The target was a BID domain-containing protein, annotated as a Bartonella effector protein, from Bradyrhizobium; the sequence may cover only one domain of it.

Target sequence: MRYFDFLEAQAASVSDVAVRGAMTRVAKLHREILANTANVRGNKDLSEQGRTKEARSLLGKKAWELIRANATVQRLNARIDEKRAKIQLPAIDKADAAGAVLRGQVRDRLPKSSKELRTLIPTMSALYLQTLLEAPELVGADSETVEVARSRAIELVQPGVTAALDAERNAVRLLANATGELSKAACDLAELPNTRALTEFLNQTVPDQRHIEADVERETALAA

The binder was a 63-residue minibinder made of three helices.

Starting binder sequence: MKNDPETFLKAWRMARKVLGKNYAILADEDSPIAKRYDRVFDKGVSIENIKKLEKYFKKELKK

The two are predicted to dock like this:
Amino acid sequence: MRYFDFLEAQAASVSDVAVRGAMTRVAKLHREILANTANVRGNKDLSEQGRTKEARSLLGKKAWELIRANATVQRLNARIDEKRAKIQLPAIDKADAAGAVLRGQVRDRLPKSSKELRTLIPTMSALYLQTLLEAPELVGADSETVEVARSRAIELVQPGVTAALDAERNAVRLLANATGELSKAACDLAELPNTRALTEFLNQTVPDQRHIEADVERETALAA
Amino acid sequence: MKNDPETFLKAWRMARKVLGKNYAILADEDSPIAKRYDRVFDKGVSIENIKKLEKYFKKELKK
């Protein structure tokens, strides 16, 4: 099983449609570029210069797919952060005076030390977490403690969501690595010295990329 | 079997580095080099199996 075959097999276990589709496309494109490289280098009817010209022509036919692959990786990483940021914690009802008194009593029981708070967060109820997150400065919570408390509060609202987002991030990291290997394969096909030269070649080949950007945005859009 | 993504990537990067400009021979599924590469992953990829594969590639390239 070659690396692009492994990537395609891993895509089958990815639940997110956009991530799975991107992994499959990158695997297919890598396989095609490797085959193109073998065919060009085995063509004894061409000079060395003729092989390079043919290879760059073949890469040019794949340019939009390569641009799309790189843009998709960047968009999918940003989308994970957007998904996490959109998770809403229960709002505090400011008209609930009894709740405010209760939270005051909870706050009096919370340690005023970030180290001690972080020790307690894994076992805090939703009420304790809400009290901490309402006014972290009143209990002396540093930014790390607030992030740990927020992560715990998110897990209480949507059990399993942190694990699901972590799994998606791991899949996108695999996709990013595979897209990096794809770029190296494209450089090898076209005898380009580095990925910067590849980017210049792609931009010359597809100077207007707005259609590709629109397709990536549509494909990766979150459900409304 | 140890078929984790990082180990697969290490095997692929080793193959590209050792085979150099000849790494495209892996596109020919019937080549001895490609068949040997594939056999390592049929039993599960591991650092030990990657080292055995690297030794095989270096031996074949001396021919």

The site on the target was mostly helical, with the loop residues Met1 and Arg2 at one edge. It mixed three kinds of surface. Tyr3, Phe4, Phe6, Leu34 and Ala38 offered nonpolar or aromatic contact. Arg2, Arg41 and Lys184 carried positive charge, and Glu181 and Asp188 carried negative charge.

The starting binder met this surface with all three helices. On helix 1, Pro5, Phe8, Leu9 and Trp12 covered the aromatic patch, while Arg13 and Arg16 formed salt bridges with the target's Glu181 and Asp188. Helix 2 set Tyr23, Ala24 and Ala27 against the target helix containing Leu34, Thr37 and Ala38. The target's Arg2 was a busy point: the binder's Glu29 and Asp38 both formed salt bridges with it, Tyr37 lay against it, and the backbone of Leu26 hydrogen-bonded to it.

Structures and outcomes alike were computed, and no experiment has yet tested any of them. Each mutation below was made on the baseline, meaning the best design so far. A variant that ranked above the baseline replaced it; any other was set aside.

The first mutation was F41I, on helix 3 of the binder. The variant ranked higher than the baseline, so Ile41 was carried forward. Phe41 had rested against the target's Met1, whereas Ile41 only grazed it. Nearby, the binder's Asp42 gained a hydrogen bond to the backbone of that Met1. The smaller side chain may have suited this edge better, with the new polar contact making up for the lost nonpolar one.

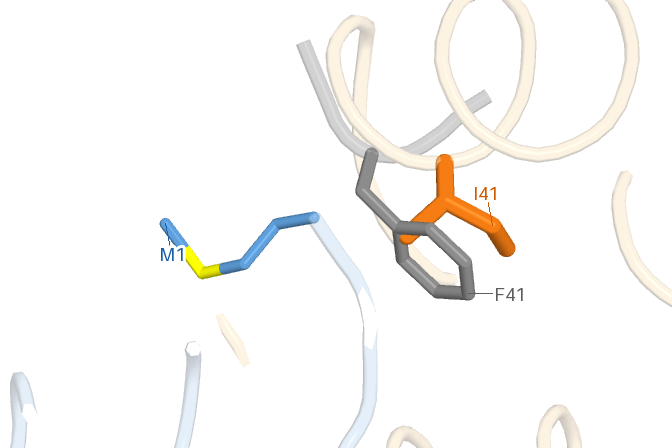
Close-up of F41I, with the old side chain in gray, the new one in orange and the target's Met1 in blue. The close-ups each come from a single predicted structure, whose polar contacts are dashed; a bond that most other predictions lack is treated as absent in the text.

Next came F8Q, on helix 1. The predicted effect was positive, and Gln8 joined the baseline. Phe8 had touched the target's Met1 and Phe6; Gln8 kept only the contact with Phe6. A gain that comes with less contact is not explained by the contacts themselves. It suggests only that an aromatic side chain was not needed here.

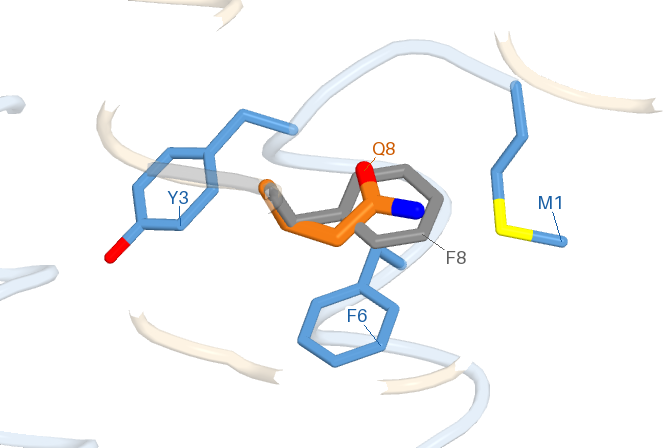
Close-up of F8Q, with the target's Met1, Tyr3 and Phe6.

Y37F, on helix 3, removed a single hydroxyl group. Predicted affinity fell sharply, and Tyr37 stayed. Both side chains lay against the target's Arg2, so the local contact looked much the same. Further away, the binder's Trp12 lost its contacts with the target's Arg2 and Leu34, and Gln8 lost Phe6. Since the hydroxyl was all that the mutation took away, its polarity probably mattered, though the contacts do not show how.

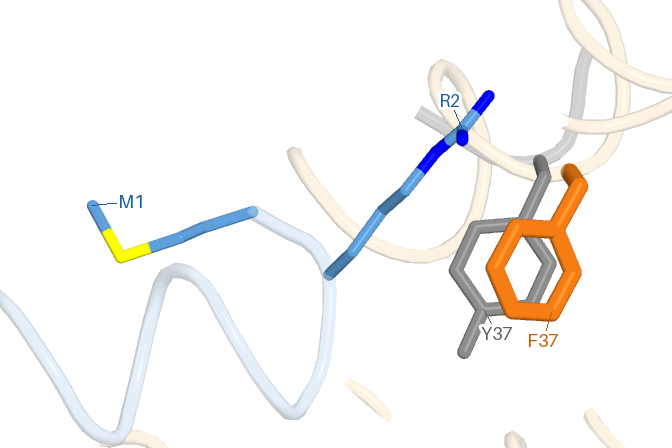
Close-up of Y37F, with the target's Met1 and Arg2.

D38N replaced a charged side chain on helix 3 with a neutral one of similar size. The variant came out far behind in the prediction, and the baseline was unchanged. Asp38 had formed a salt bridge with the target's Arg2 and a hydrogen bond to the backbone of Met1. Asn38 kept only a looser contact with Arg2, and the whole pose shifted. The likely reason is the lost negative charge, which asparagine cannot supply to an arginine.

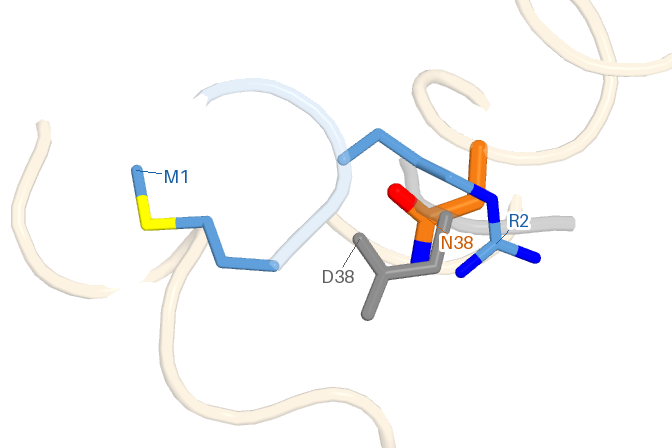
Close-up of D38N, with the target's Met1 and Arg2.

A27F put a large aromatic ring on helix 2, where the binder faced the target's Leu34. This mutation was expected to reduce affinity strongly, and it was dropped. Phe27 still touched Leu34, but contacts around it were lost: Trp12 with the target's Arg2, Ala24 with Thr37, and the salt bridge between Glu29 and Arg2. The ring was probably too bulky for a place that alanine filled.

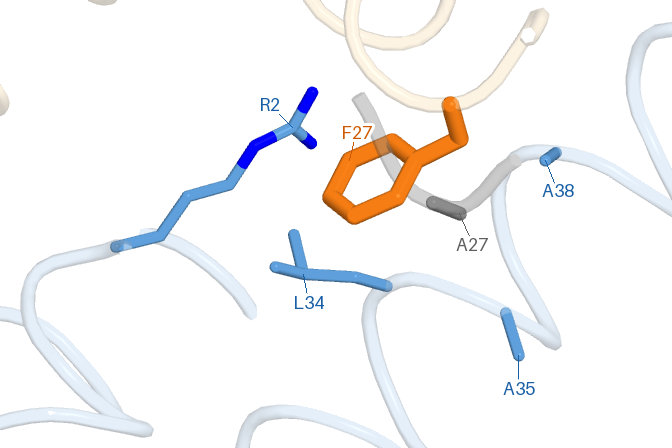
Close-up of A27F, with the target's Arg2, Leu34, Ala35 and Ala38.

L9Y changed a residue in the middle of helix 1. The variant ranked far lower than the baseline, which kept Leu9. Tyr9 touched the same target residues as Leu9 had: Tyr3, Asn177 and Glu181. The losses were elsewhere, in Trp12's contacts with the target's Arg2 and Leu34 and in the salt bridge from Glu29 to Arg2. New polar contacts, including a salt bridge from Arg16 to Glu181, did not offset them in the prediction. The larger, more polar side chain may have disturbed its surroundings.

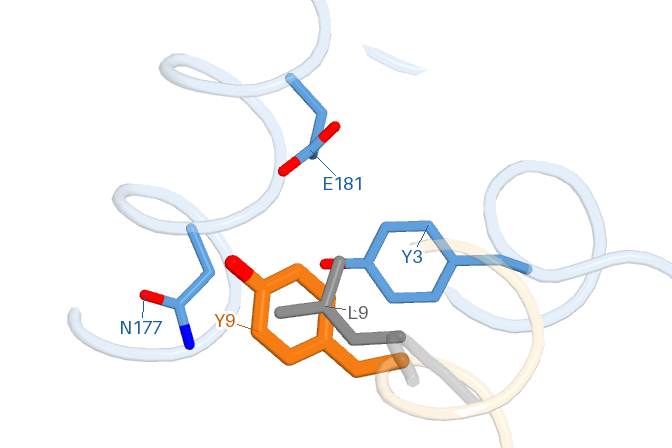
Close-up of L9Y, with the target's Tyr3, Asn177 and Glu181.

Q8V returned to position 8 with a nonpolar side chain. In the prediction it was level with the baseline, so Gln8 remained. Val8 rested against the target's Phe6 just as Gln8 had, and the one recorded loss was Trp12's contact with Leu34. Polarity alone, then, probably does not explain why glutamine had ranked above phenylalanine.

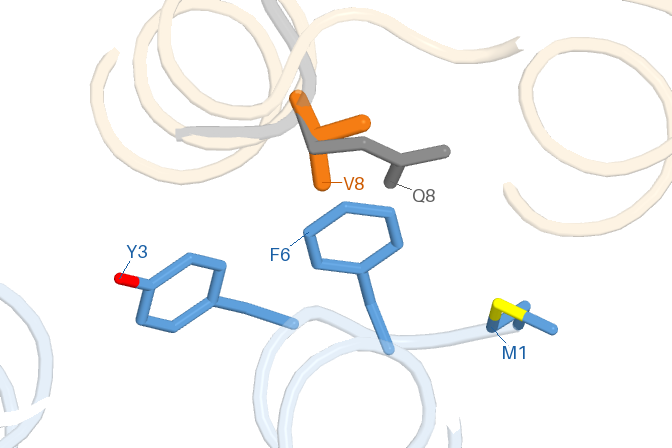
Close-up of Q8V, with the target's Met1, Tyr3 and Phe6.

Y23W exchanged one aromatic residue for a larger one on helix 2. Predicted affinity fell, and the mutation was not kept. Trp23 held on to the target's Leu34 and also reached Asp188, yet Trp12 lost its own contact with Leu34. Extra local contact did not pay here, perhaps because the larger ring system crowded its neighbors.

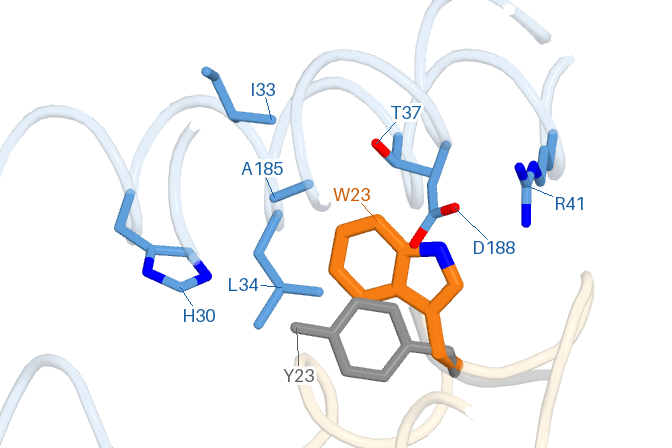
Close-up of Y23W, with the target's His30, Ile33, Leu34, Thr37, Arg41, Ala185 and Asp188.

A34R placed a long, positively charged side chain on helix 3. The predicted effect was strongly negative, and Ala34 stayed. Ala34 had only brushed the target's Arg2; Arg34 lay against Met1 instead. Around Arg2, the salt bridge from Glu29, the backbone hydrogen bond from Leu26 and the contact with Trp12 all disappeared. Bringing a positive charge close to a target arginine probably caused repulsion.

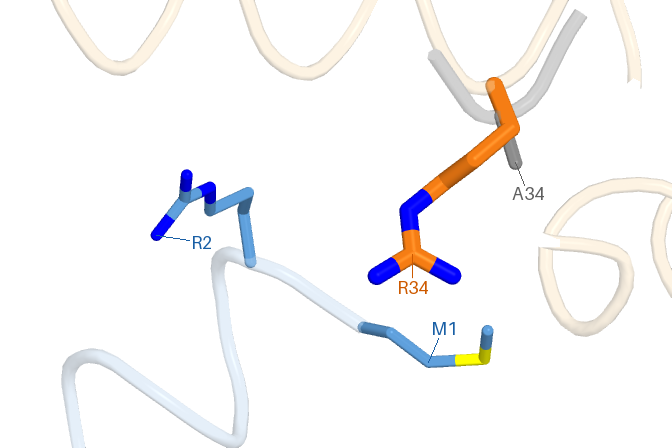
Close-up of A34R, with the target's Met1 and Arg2.

L9M tested a flexible nonpolar side chain at position 9. The variant ranked far below the baseline, and Leu9 was retained. Met9 still touched the target's Tyr3 and Asn177 but no longer Glu181, and the salt bridge between Glu29 and Arg2 was lost as well. Methionine is about as nonpolar as leucine, so shape and flexibility are the likelier cause.

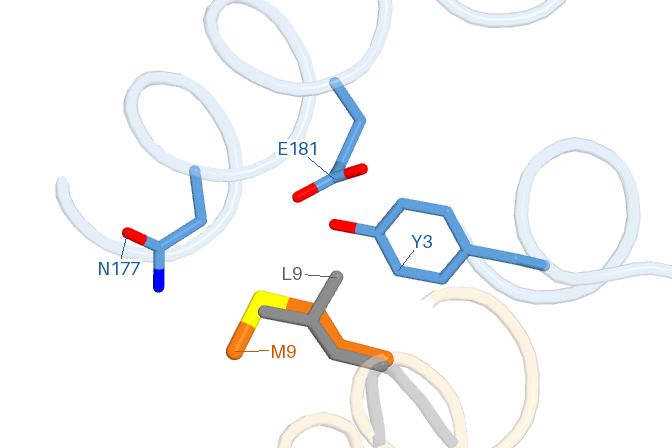
Close-up of L9M, with the target's Tyr3, Asn177 and Glu181.

Y23K replaced the aromatic ring at position 23 with a charged chain. It was expected to reduce affinity by a large margin, and the baseline stood. The model gave no binding pose that could be trusted, so there were no new contacts to read. Tyr23 had lain against the target's Leu34, a nonpolar residue that lysine's charge would be expected to suit poorly.

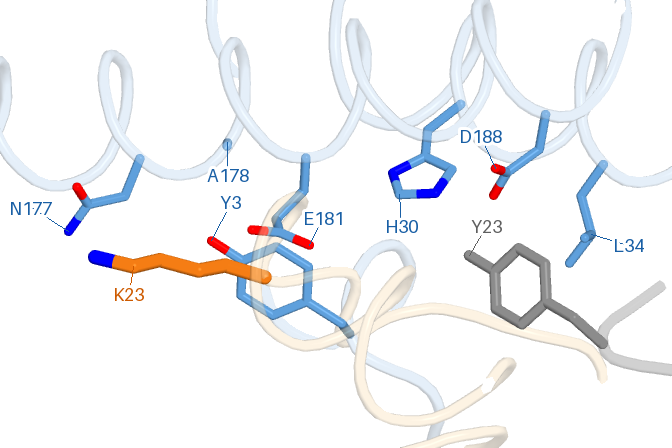
Close-up of Y23K, with the variant laid onto the earlier design's pose and the target's Tyr3, His30, Leu34, Asn177, Ala178, Glu181 and Asp188.

Q8E kept the size of the side chain at position 8 but gave it a negative charge. The variant came out ahead in the prediction, and Glu8 replaced Gln8 in the baseline. Glu8 touched the target's Phe6, as Gln8 had. The visible change was at the start of the chain, where the binder's own Met1 now lay against the target's Met1, Phe6 and Gln10. This added nonpolar contact may account for the gain, although the contacts do not show how the charge brought it about.

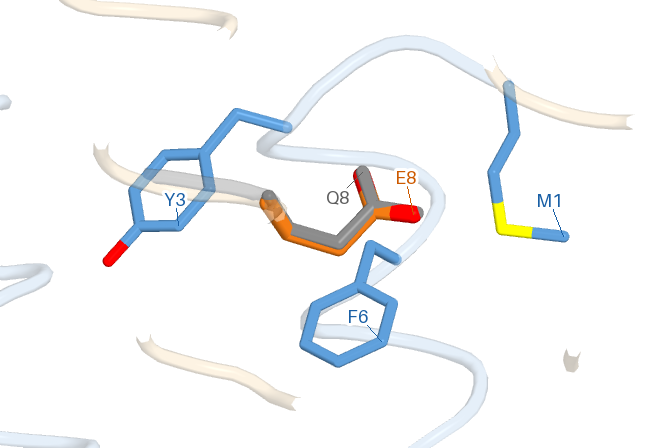
Close-up of Q8E, with the target's Met1, Tyr3 and Phe6.

L26K changed a helix 2 residue whose backbone, not its side chain, hydrogen-bonded to the target's Arg2. Predicted affinity fell steeply, and Leu26 was kept. The backbone hydrogen bond was lost, and Lys26 made no lasting contact with the target. The binder's Met1 also lost its contacts with the target's Met1 and Gln10. A new salt bridge from Glu8 to Arg2 did not compensate in the prediction. Charge in place of a nonpolar side chain may have disturbed this segment.

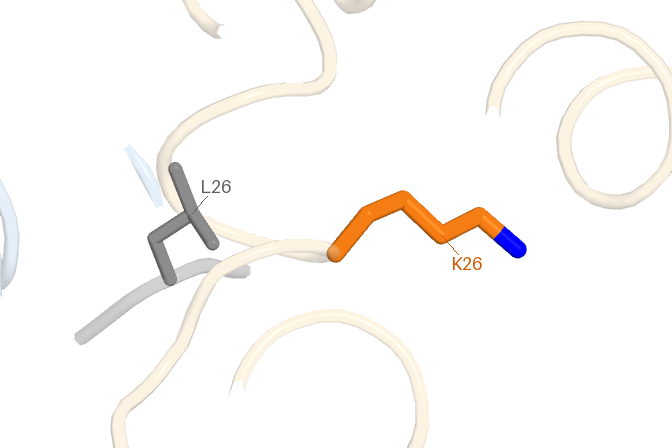
Close-up of L26K, with the old binder laid onto the new pose and no target residue close enough to be drawn.

K21Q altered the loop before helix 2, where the backbone of Lys21 hydrogen-bonded to the target's Arg41. The variant ranked far lower, and Lys21 stayed. Again the model settled on no reliable pose. Glutamine also has a backbone able to hydrogen-bond, so the known contact does not explain the drop.

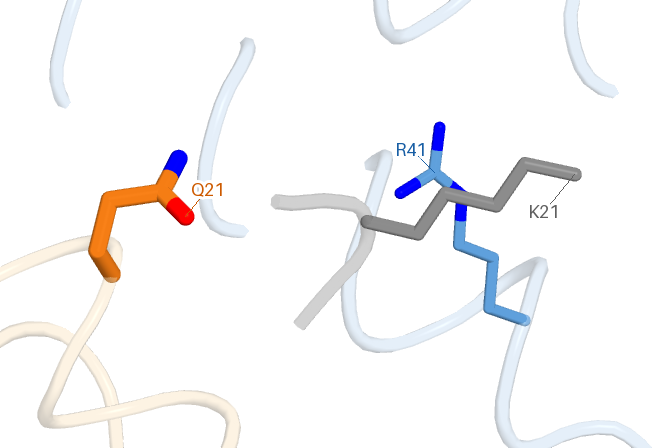
Close-up of K21Q, with the variant laid onto the earlier design's pose and the target's Arg41.

D38N was then tried a second time, now with Glu8 in the baseline. The predicted effect was negative, though less severe than before, and Asp38 stayed. In this baseline Asp38 formed a salt bridge with the target's Arg2, hydrogen-bonded to its backbone and touched Met1. Asn38 kept only contact with Arg2, and the pose shifted again. Loss of the negative charge remained the simplest explanation.

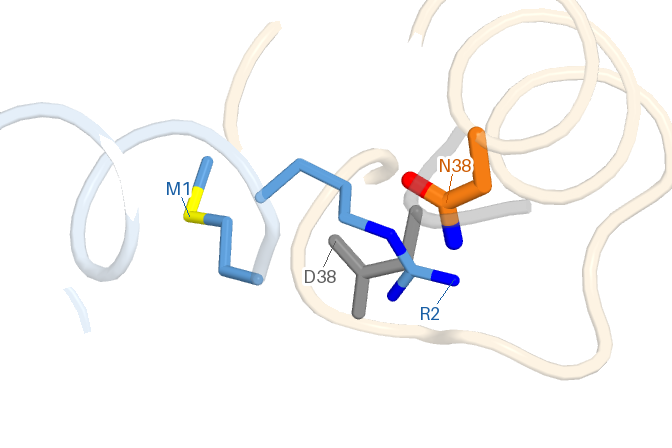
Close-up of D38N in the Glu8 baseline, with the target's Met1 and Arg2.

P5I put a larger nonpolar residue near the start of helix 1. The variant fell far behind the baseline, which kept Pro5. Ile5 touched more of the target than Pro5 had, adding Tyr3, Leu7 and Gln10 to Phe6 and Leu174. In exchange, the binder's Met1 lost Phe6 and Gln10, and Glu29 lost its salt bridge with Arg2. The bulkier side chain may have displaced Met1 from the same patch.

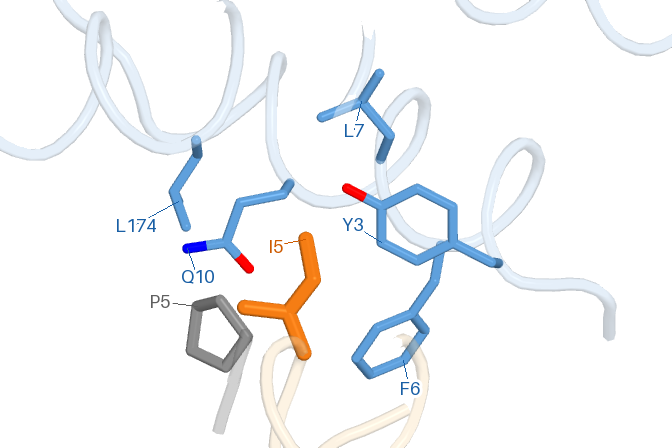
Close-up of P5I, with the target's Tyr3, Phe6, Leu7, Gln10 and Leu174.

I41F put phenylalanine back at position 41. It ranked far lower than the baseline, and Ile41 was retained. Both side chains made only slight contact with the target's Met1. The losses lay elsewhere: Trp12 with Arg2 and Leu34, and Glu29's salt bridge with Arg2. As in the first comparison, the smaller side chain was preferred, probably because of its size.

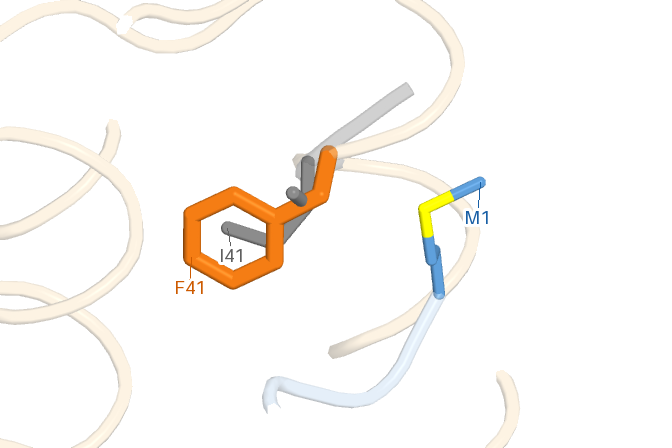
Close-up of I41F, with the target's Met1.

L26E tested the opposite charge at position 26. Predicted affinity dropped by a wide margin, and Leu26 stayed. The backbone hydrogen bond to the target's Arg2 was lost once more, and Glu26 found no stable partner, even with that arginine nearby. Trp12 and Tyr23 lost Leu34, and Ala24 lost Ala38. Since both charges did badly, a nonpolar residue seems to be what this position needed.

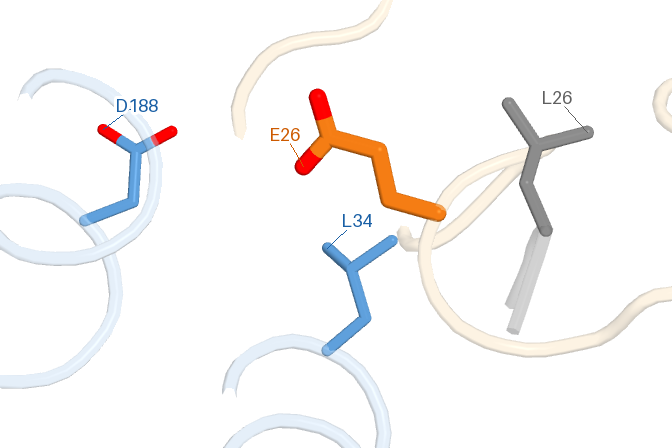
Close-up of L26E, with the target's Leu34 and Asp188.

The best design overall was therefore the starting binder with F8E and F41I, and it ranked far above the start.

Final binder sequence: MKNDPETELKAWRMARKVLGKNYAILADEDSPIAKRYDRVIDKGVSIENIKKLEKYFKKELKK

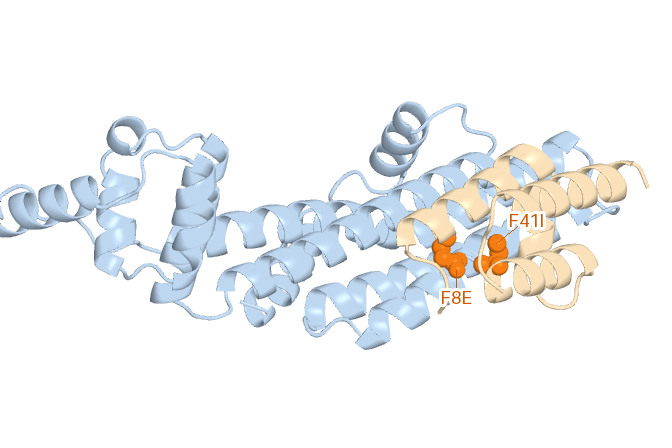
The whole final complex, with the target in pale blue, the binder in pale orange and the side chains that differ from the start as orange spheres.

Taken together, the predictions favored a binder that answered the charge on the target's Arg2. Position 38 called for aspartate, since asparagine ranked lower in both backgrounds. Glu29 formed a salt bridge with the same arginine, and that bridge was missing from several of the weakest-ranked variants, although position 29 was never mutated itself. Position 37 favored tyrosine over phenylalanine, and added positive charge at position 34 was best avoided.

Against the nonpolar and aromatic surface, fit counted for more than bulk. Position 9 favored leucine over tyrosine or methionine, position 23 tyrosine over tryptophan or lysine, position 27 alanine over phenylalanine, and position 5 proline over isoleucine. Trp12 touched much of this patch and often lost contacts in lower-ranked variants, but it too went untested.

At the edge near the target's Met1, position 41 favored isoleucine over phenylalanine. Position 8 favored glutamate, with glutamine and valine about equal behind it and phenylalanine ranked below glutamine. Leu26 and Lys21 were best left alone: their backbones made the recorded contacts, yet every side-chain change tried there was predicted to be costly. The broader lesson was that a new contact was no guarantee of a better rank, especially when neighboring contacts were lost to make it.